The target is a KaiC-like domain-containing protein from Archaea, possibly a single domain of it. The site combines helical surface, strand residues and loops, and the binder is a nanobody, numbered sequentially along its chain.

Target sequence: MSDELPSLPPLPSLPPRLHLAVAGSVGGTTMALQYARETILAGGRVIWAAEMMPDAGRFGQLFAEVDLIHSSRFHAMEIGTDMERGIGSVIEASKFLPGVELVVIDDWAPGPGKTSESSITAIGSLLEIENIDEGKFKVVLISKSYESPTAADSTIVRVHDRLEAMGCDTWLLSRFDERLDGRLLETPVGEIELGLGVRGFS

Starting nanobody: QVQLVETGGGLVQPGGSLKLSCAASGSVSSITAMGWYRQAPGKQRELVATMDTKGSIDSEDSVKGRFTISRDNAKNTVYLQMNSLKPEDTAVYYCNAHRGYPGFKDYWGQGTQVTVSS

Predicted complex (target, then binder):
Amino acid sequence: MSDELPSLPPLPSLPPRLHLAVAGSVGGTTMALQYARETILAGGRVIWAAEMMPDAGRFGQLFAEVDLIHSSRFHAMEIGTDMERGIGSVIEASKFLPGVELVVIDDWAPGPGKTSESSITAIGSLLEIENIDEGKFKVVLISKSYESPTAADSTIVRVHDRLEAMGCDTWLLSRFDERLDGRLLETPVGEIELGLGVRGFS
Amino acid sequence: QVQLVETGGGLVQPGGSLKLSCAASGSVSSITAMGWYRQAPGKQRELVATMDTKGSIDSEDSVKGRFTISRDNAKNTVYLQMNSLKPEDTAVYYCNAHRGYPGFKDYWGQGTQVTVSS
């Protein structure tokens, strides 16, 4: 495929299984949309599953230079509050659509309180789909992190230990210092300082 | 909502031709691409060809030169002209309509059987 479109700002390569934890409204959906944009421009397909679709203005900003034929590789699925059924539908769609290379579950653990065992089991089924270990198929789970009620300055990542046992890498995205647009991405291999603007992260 | 109706499938000899048609109705003004996918027994579904409203085409290499996708935008109808048909083209052919930004959504037809057999 000829790549006549401008490249997105450099973000690190996605691991096969990613849990992207976000501290507040810092742009986790935007980051995942940038990866989705790169995937469709490279010829892959994306399944984006969420209860609520991303903001239309943000879509327009990120996809402004993506032609209609490439954007037809972006497949949105509205999932309800029943995460088990929603994930089942995503798994079916990933088998149904040819060439799916990225699945995003946006806000996979919504609301306060404990994540249900059925939701965690369903996520486990998604993370065991064939082709993930061959590098052709990647999963991004987005969730909110929050501050520990009992330990100062510590962040709690939802279901962290269980997802790591299932093979997920964990990234934490947060605000960075004095700049309104400054962001910090913490990964297992290091920290990356980013700016968040109208065209996404740079 | 969008409803898709496929027609034109059937039984044909190798080397023959068929023309598939898919008409979209309902909330069609937001459709940005329409196309065809196929699924043979025991195989995964695969793209055949997709065309956006500006005429850009994405198609699988194995059908290039033999299959031609076209659209009638006024009728919200997509066609697939299939020439030089081979037994490996035997499959259920599904119409797809894609709503692009904003509000991305896919619609699928019920499928039409194409059988290429001597």

The nanobody's CDR2 lies against target Leu68 and Ile69, CDR3 reaches target Phe59, Phe74 and His75, and the framework covers target Phe96 to Pro98. All structures and changes in binding described here come from computation, with nothing measured. Each variant is compared with the template, the best design so far.

## Variant 1: positions 52 and 104

Problem: What does D52E + F104R do?

Solution: It is inferior by the score, with no reliable pose. In the template, binder Asp52 hydrogen-bonds to the backbone of target Ile69, and binder Phe104 rests on target Phe59 and Phe74. Glutamate may overshoot that bond, and arginine brings charge to an aromatic patch.

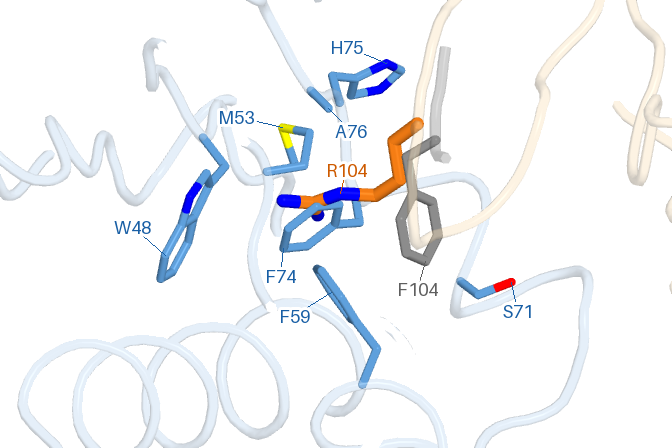
F104R overlaid on the template's pose near target Phe59 and Phe74, with the old side chain gray, the new orange and the target blue. In every panel, a dashed line is a polar contact in that particular model; the text counts only contacts that most of the models share.

## Variant 2: positions 51 and 101

Problem: How does M51L + Y101K fare?

Solution: The score rates it inferior, and its placement is uncertain. Binder Met51 only grazes target Ile69, whereas binder Tyr101 hydrogen-bonds to the backbone of target Ala56 and contacts Phe59 and Gly60. Losing tyrosine is the likelier cost.

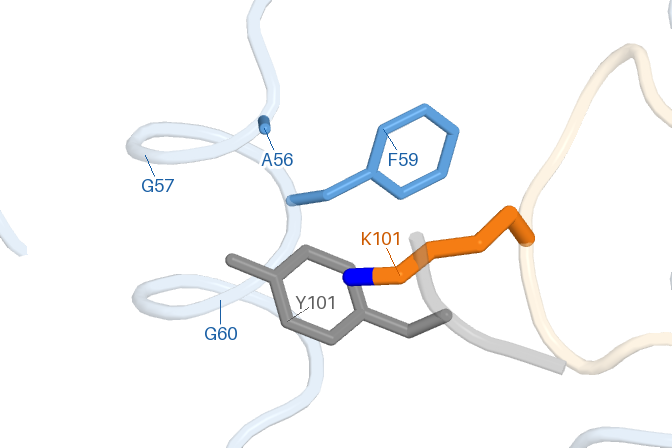
Y101K overlaid on the template's pose, near target Ala56 and Phe59.

## Variant 3: positions 50 and 52

Problem: What happens with T50M + D52L?

Solution: This variant is inferior by the score and has no dependable pose. Both original residues lie against target Ile69. Greasier side chains might seem suitable there, but leucine cannot accept aspartate's hydrogen bond, and methionine needs more room than threonine.

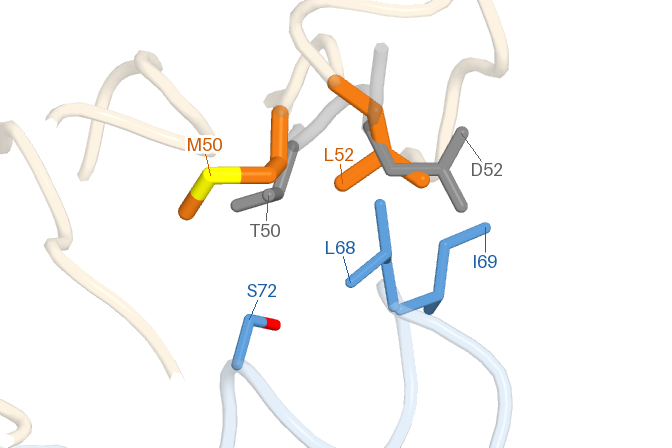
T50M + D52L beside target Leu68, Ile69 and Ser72.

## Variant 4: positions 101 and 106

Problem: How does Y101F + D106N compare?

Solution: By the score it is inferior, with its binding mode unresolved. Phenylalanine lacks the hydroxyl tyrosine can offer the backbone of target Ala56, while asparagine neutralizes binder Asp106, which hydrogen-bonds to target His75. Either small change could matter.

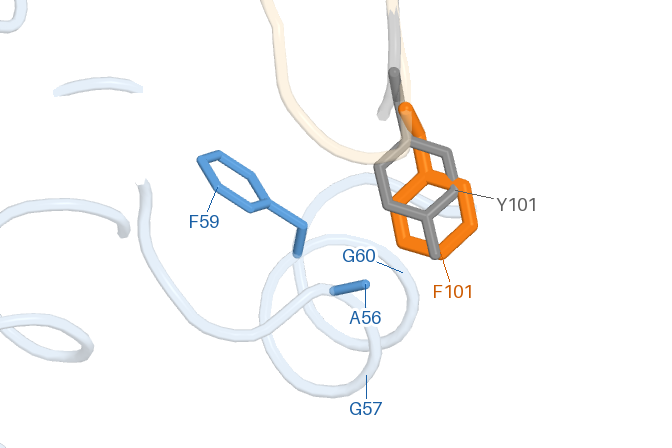
Y101F near target Ala56, Gly57 and Phe59.

## Variant 5: positions 104 and 106

Problem: What comes of F104V + D106A?

Solution: The pair proves inferior by the score, yielding no trustworthy pose. Valine probably covers less of target Phe59 and Phe74 than the ring does, and alanine has no side-chain oxygen for target His75.

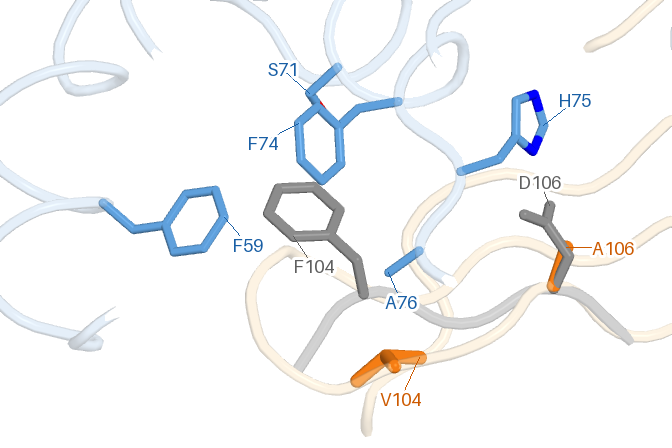
F104V + D106A overlaid on the template's pose, near target Phe74 and His75.

## Variant 6: positions 104 and 106

Problem: And F104I + D106A?

Solution: It too is inferior by the score and cannot be placed confidently. Isoleucine is larger than valine but still lacks a flat face for the target's rings. Since both variants carry D106A, position 104 cannot be blamed alone.

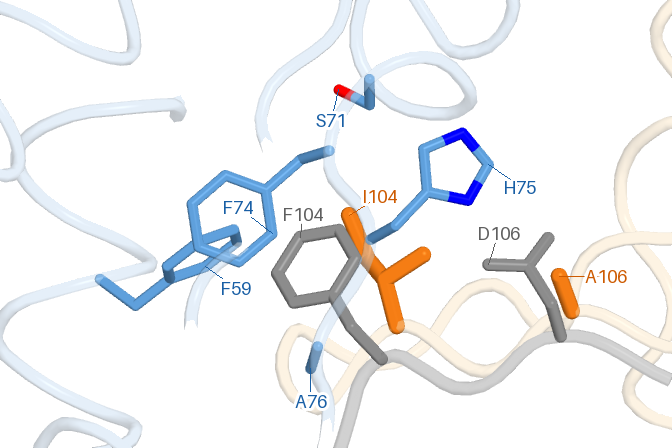
F104I + D106A near target Phe59, Phe74 and His75.

## Variant 7: positions 104 and 105

Problem: What is the effect of F104Y + K105R?

Solution: The variant is superior by the score and becomes the template. Binder Tyr104 keeps the contacts with target Phe59 and Phe74 and adds Ser71. Binder Lys105 had no steady partner, while Arg105 just brushes target Glu78, an opposite charge. Either replacement could supply the gain.

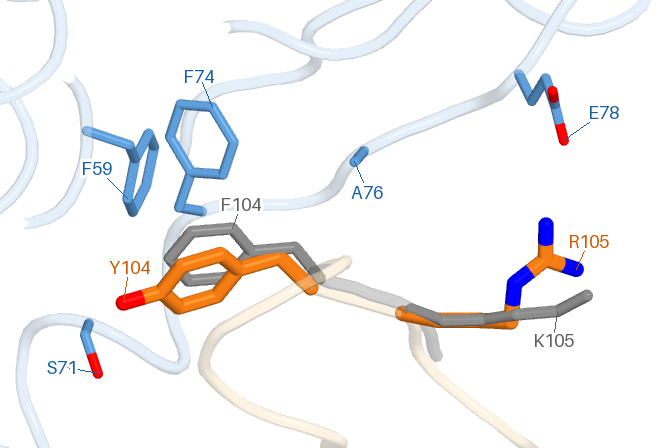
F104Y + K105R with target Phe59, Ser71, Phe74 and Glu78.

## Variant 8: positions 101 and 104

Problem: Where does Y101R + Y104F land?

Solution: It lands far below the template, inferior by the score and without a reliable pose. Phenylalanine at 104 fits the starting complex, so suspicion falls on Arg101, a flexible, charged substitute for the ring against target Ala56 and Phe59.

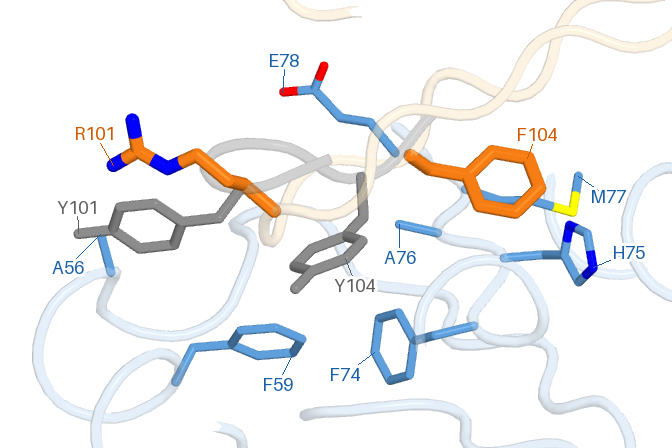
Y101R + Y104F overlaid on the template's pose, near target Ala56, Phe59 and Phe74.

## Variant 9: positions 52 and 101

Problem: What does D52W + Y101F bring?

Solution: The score finds it far inferior, and no convincing pose emerges. Tryptophan may crowd target Leu68 and Ile69, where little Asp52 sits, and position 101 again loses its hydroxyl beside target Ala56.

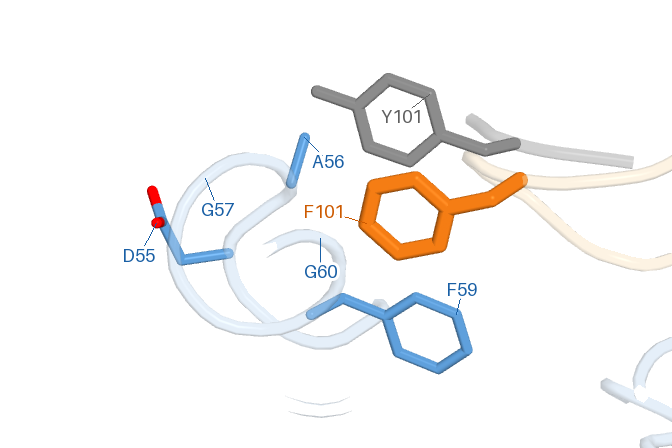
Y101F overlaid on the template's pose, near target Ala56 and Phe59.

## Variant 10: positions 54 and 104

Problem: How does K54N + Y104T perform?

Solution: It is much inferior by the score, with uncertain placement. Binder Lys54 leans on target Leu68, which the shorter asparagine may miss. Threonine probably cannot span target Phe59, Ser71 and Phe74 as tyrosine does.

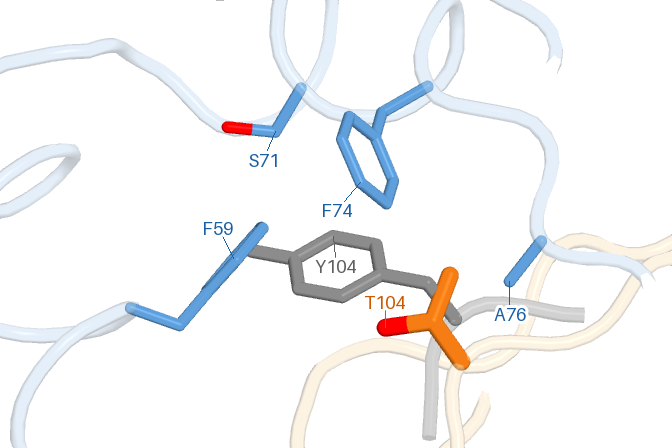
Y104T beside target Phe59, Ser71 and Phe74.

## Variant 11: positions 58 and 105

Problem: What follows from D58V + R105Y?

Solution: A far inferior score follows, with no dependable pose. Binder Asp58 touches target Ile69 and forms a salt bridge with Arg73, which valine cannot do. Tyrosine also removes the positive charge near target Glu78.

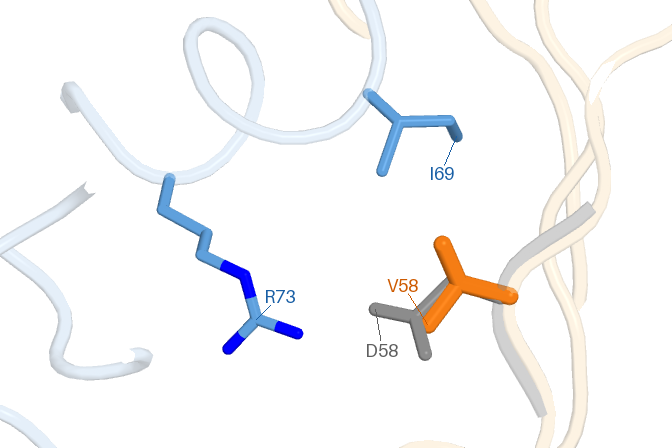
D58V overlaid on the template's pose, near target Ile69 and Arg73.

## Variant 12: positions 52 and 104

Problem: How does D52V + Y104G turn out?

Solution: It is inferior by a wide margin in the score, and its pose is unresolved. Valine puts a branched, nonpolar group beside target Leu68 and Ile69. Glycine leaves no side chain for target Phe59 and Phe74 and may loosen CDR3.

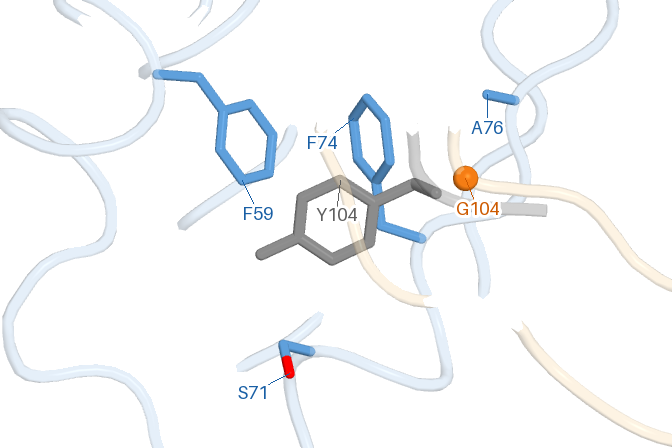
Y104G near target Phe59, Ser71 and Phe74.

## Variant 13: positions 58 and 101

Problem: What about D58S + Y101N?

Solution: By the score it is far inferior, lacking a trustworthy pose. Both newcomers can hydrogen-bond, but serine has no charge for target Arg73, and asparagine probably lacks tyrosine's reach toward target Ala56 and Phe59.

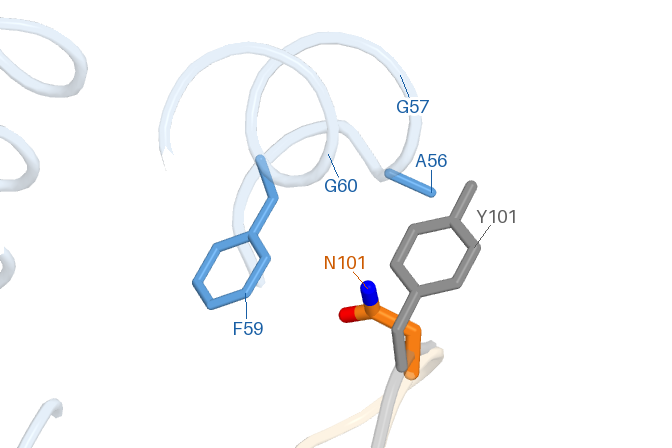
Y101N beside target Ala56, Phe59 and Gly60.

## Variant 14: positions 99 and 104

Problem: What results from R99T + Y104F?

Solution: This variant is far superior by the score and becomes the template. Binder Phe104 gives up target Ser71, keeps Phe59 and Phe74, and adds Met53, His75 and Ala76, forming a backbone-to-backbone hydrogen bond with Ala76. Binder His98 gains contact with target His75 and a hydrogen bond to the backbone of Phe74, while binder Ser56 meets target Ile69.

Neither Arg99 nor Thr99 steadily touches the target. Because the starting design has Phe104 without these extra contacts, threonine may help CDR3 settle against the strand, though its effect is not isolated.

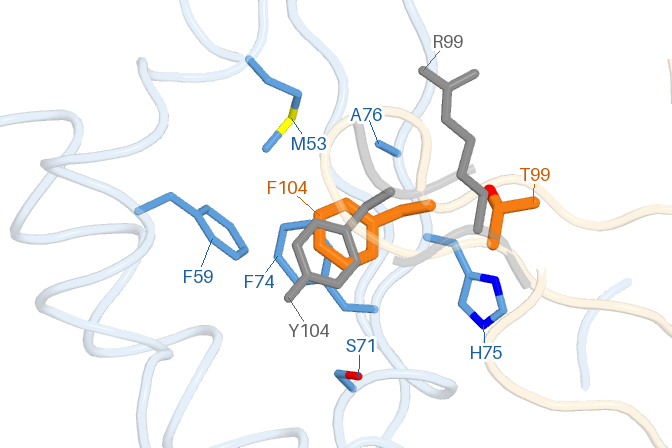
R99T + Y104F with target Met53, Phe59, Phe74, His75 and Ala76.

## Variant 15: positions 104 and 106

Problem: How does F104L + D106N measure up?

Solution: The score marks it far inferior. Binder Leu104 retains target Phe59, Phe74 and the backbone bond to Ala76, but loses packing against Met53, His75 and Ala76. Binder Asn106 still hydrogen-bonds to target His75 and adds target Arg45, and binder Trp108 gains target Pro98. Binder Tyr37, Ser56 and His98 each lose a packing contact. The new polar contacts apparently cannot offset the looser fit.

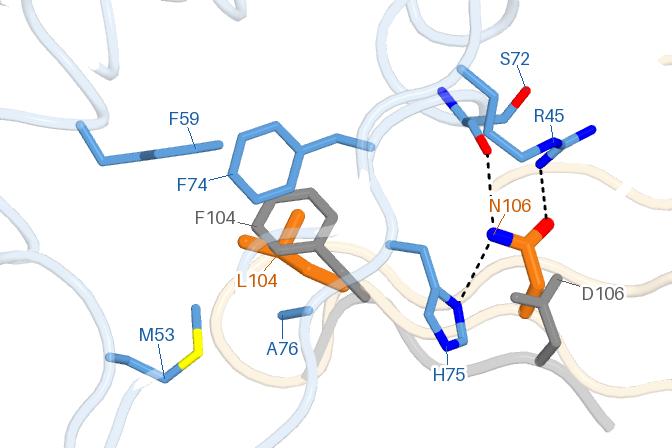
F104L + D106N with target Arg45, Met53, Phe74 and His75.

## Variant 16: positions 50 and 51

Problem: What does T50F + M51I change?

Solution: The two designs are about level by the score, so the template stays. Binder Phe50 keeps target Ile69 and adds Ser72, while Ile51, like methionine, only skims Ile69. Elsewhere, the template's salt bridge between binder Arg105 and target Glu78 disappears, perhaps cancelling any gain.

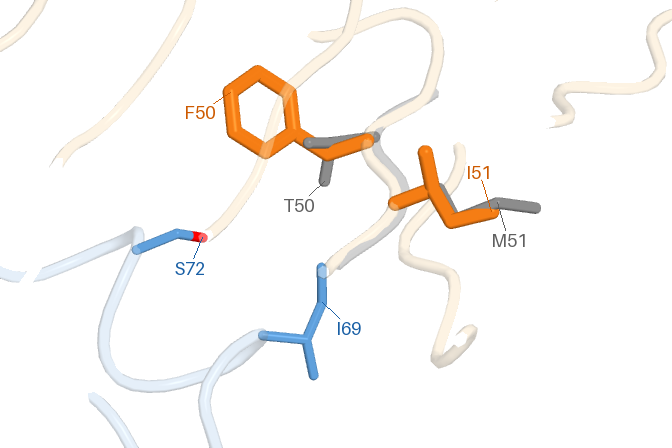
T50F + M51I beside target Ile69 and Ser72.

## What this target wants

The best design is variant 14, which differs from the start by R99T + K105R. It is far superior by the score, with a confidently predicted interface.

Final nanobody: QVQLVETGGGLVQPGGSLKLSCAASGSVSSITAMGWYRQAPGKQRELVATMDTKGSIDSEDSVKGRFTISRDNAKNTVYLQMNSLKPEDTAVYYCNAHTGYPGFRDYWGQGTQVTVSS

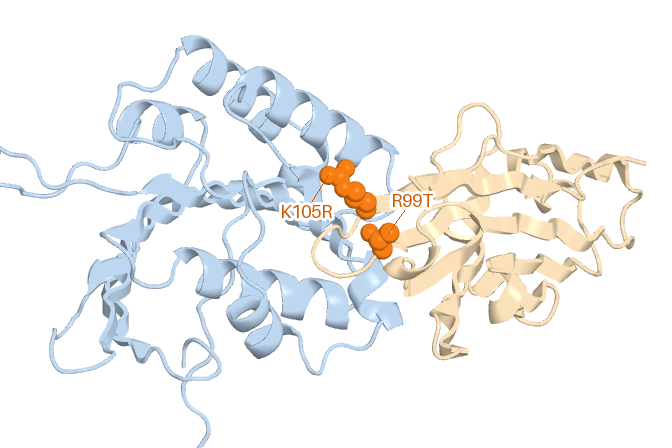
The final complex, with the target pale blue, the binder pale orange and the changed side chains as orange spheres.

The predictions favor an aromatic ring at binder position 104 against target Phe59 and Phe74, best as phenylalanine accompanied by Thr99 and Arg105, the latter pairing with target Glu78. They favor Tyr101, offering both ring and hydroxyl near target Ala56, and aspartates at 52, 58 and 106, facing target Ile69, Arg73 and His75 respectively. Binder positions 50 and 51 allow some change. Binder His98 and framework residues Tyr37, Arg45 and Trp108 also support the modelled interface but remain untested.

Since every replacement comes paired with another, individual preferences are inferences. With that caution, the predictions argue against nonaromatic residues at 104, giving up Tyr101, or replacing those three aspartates.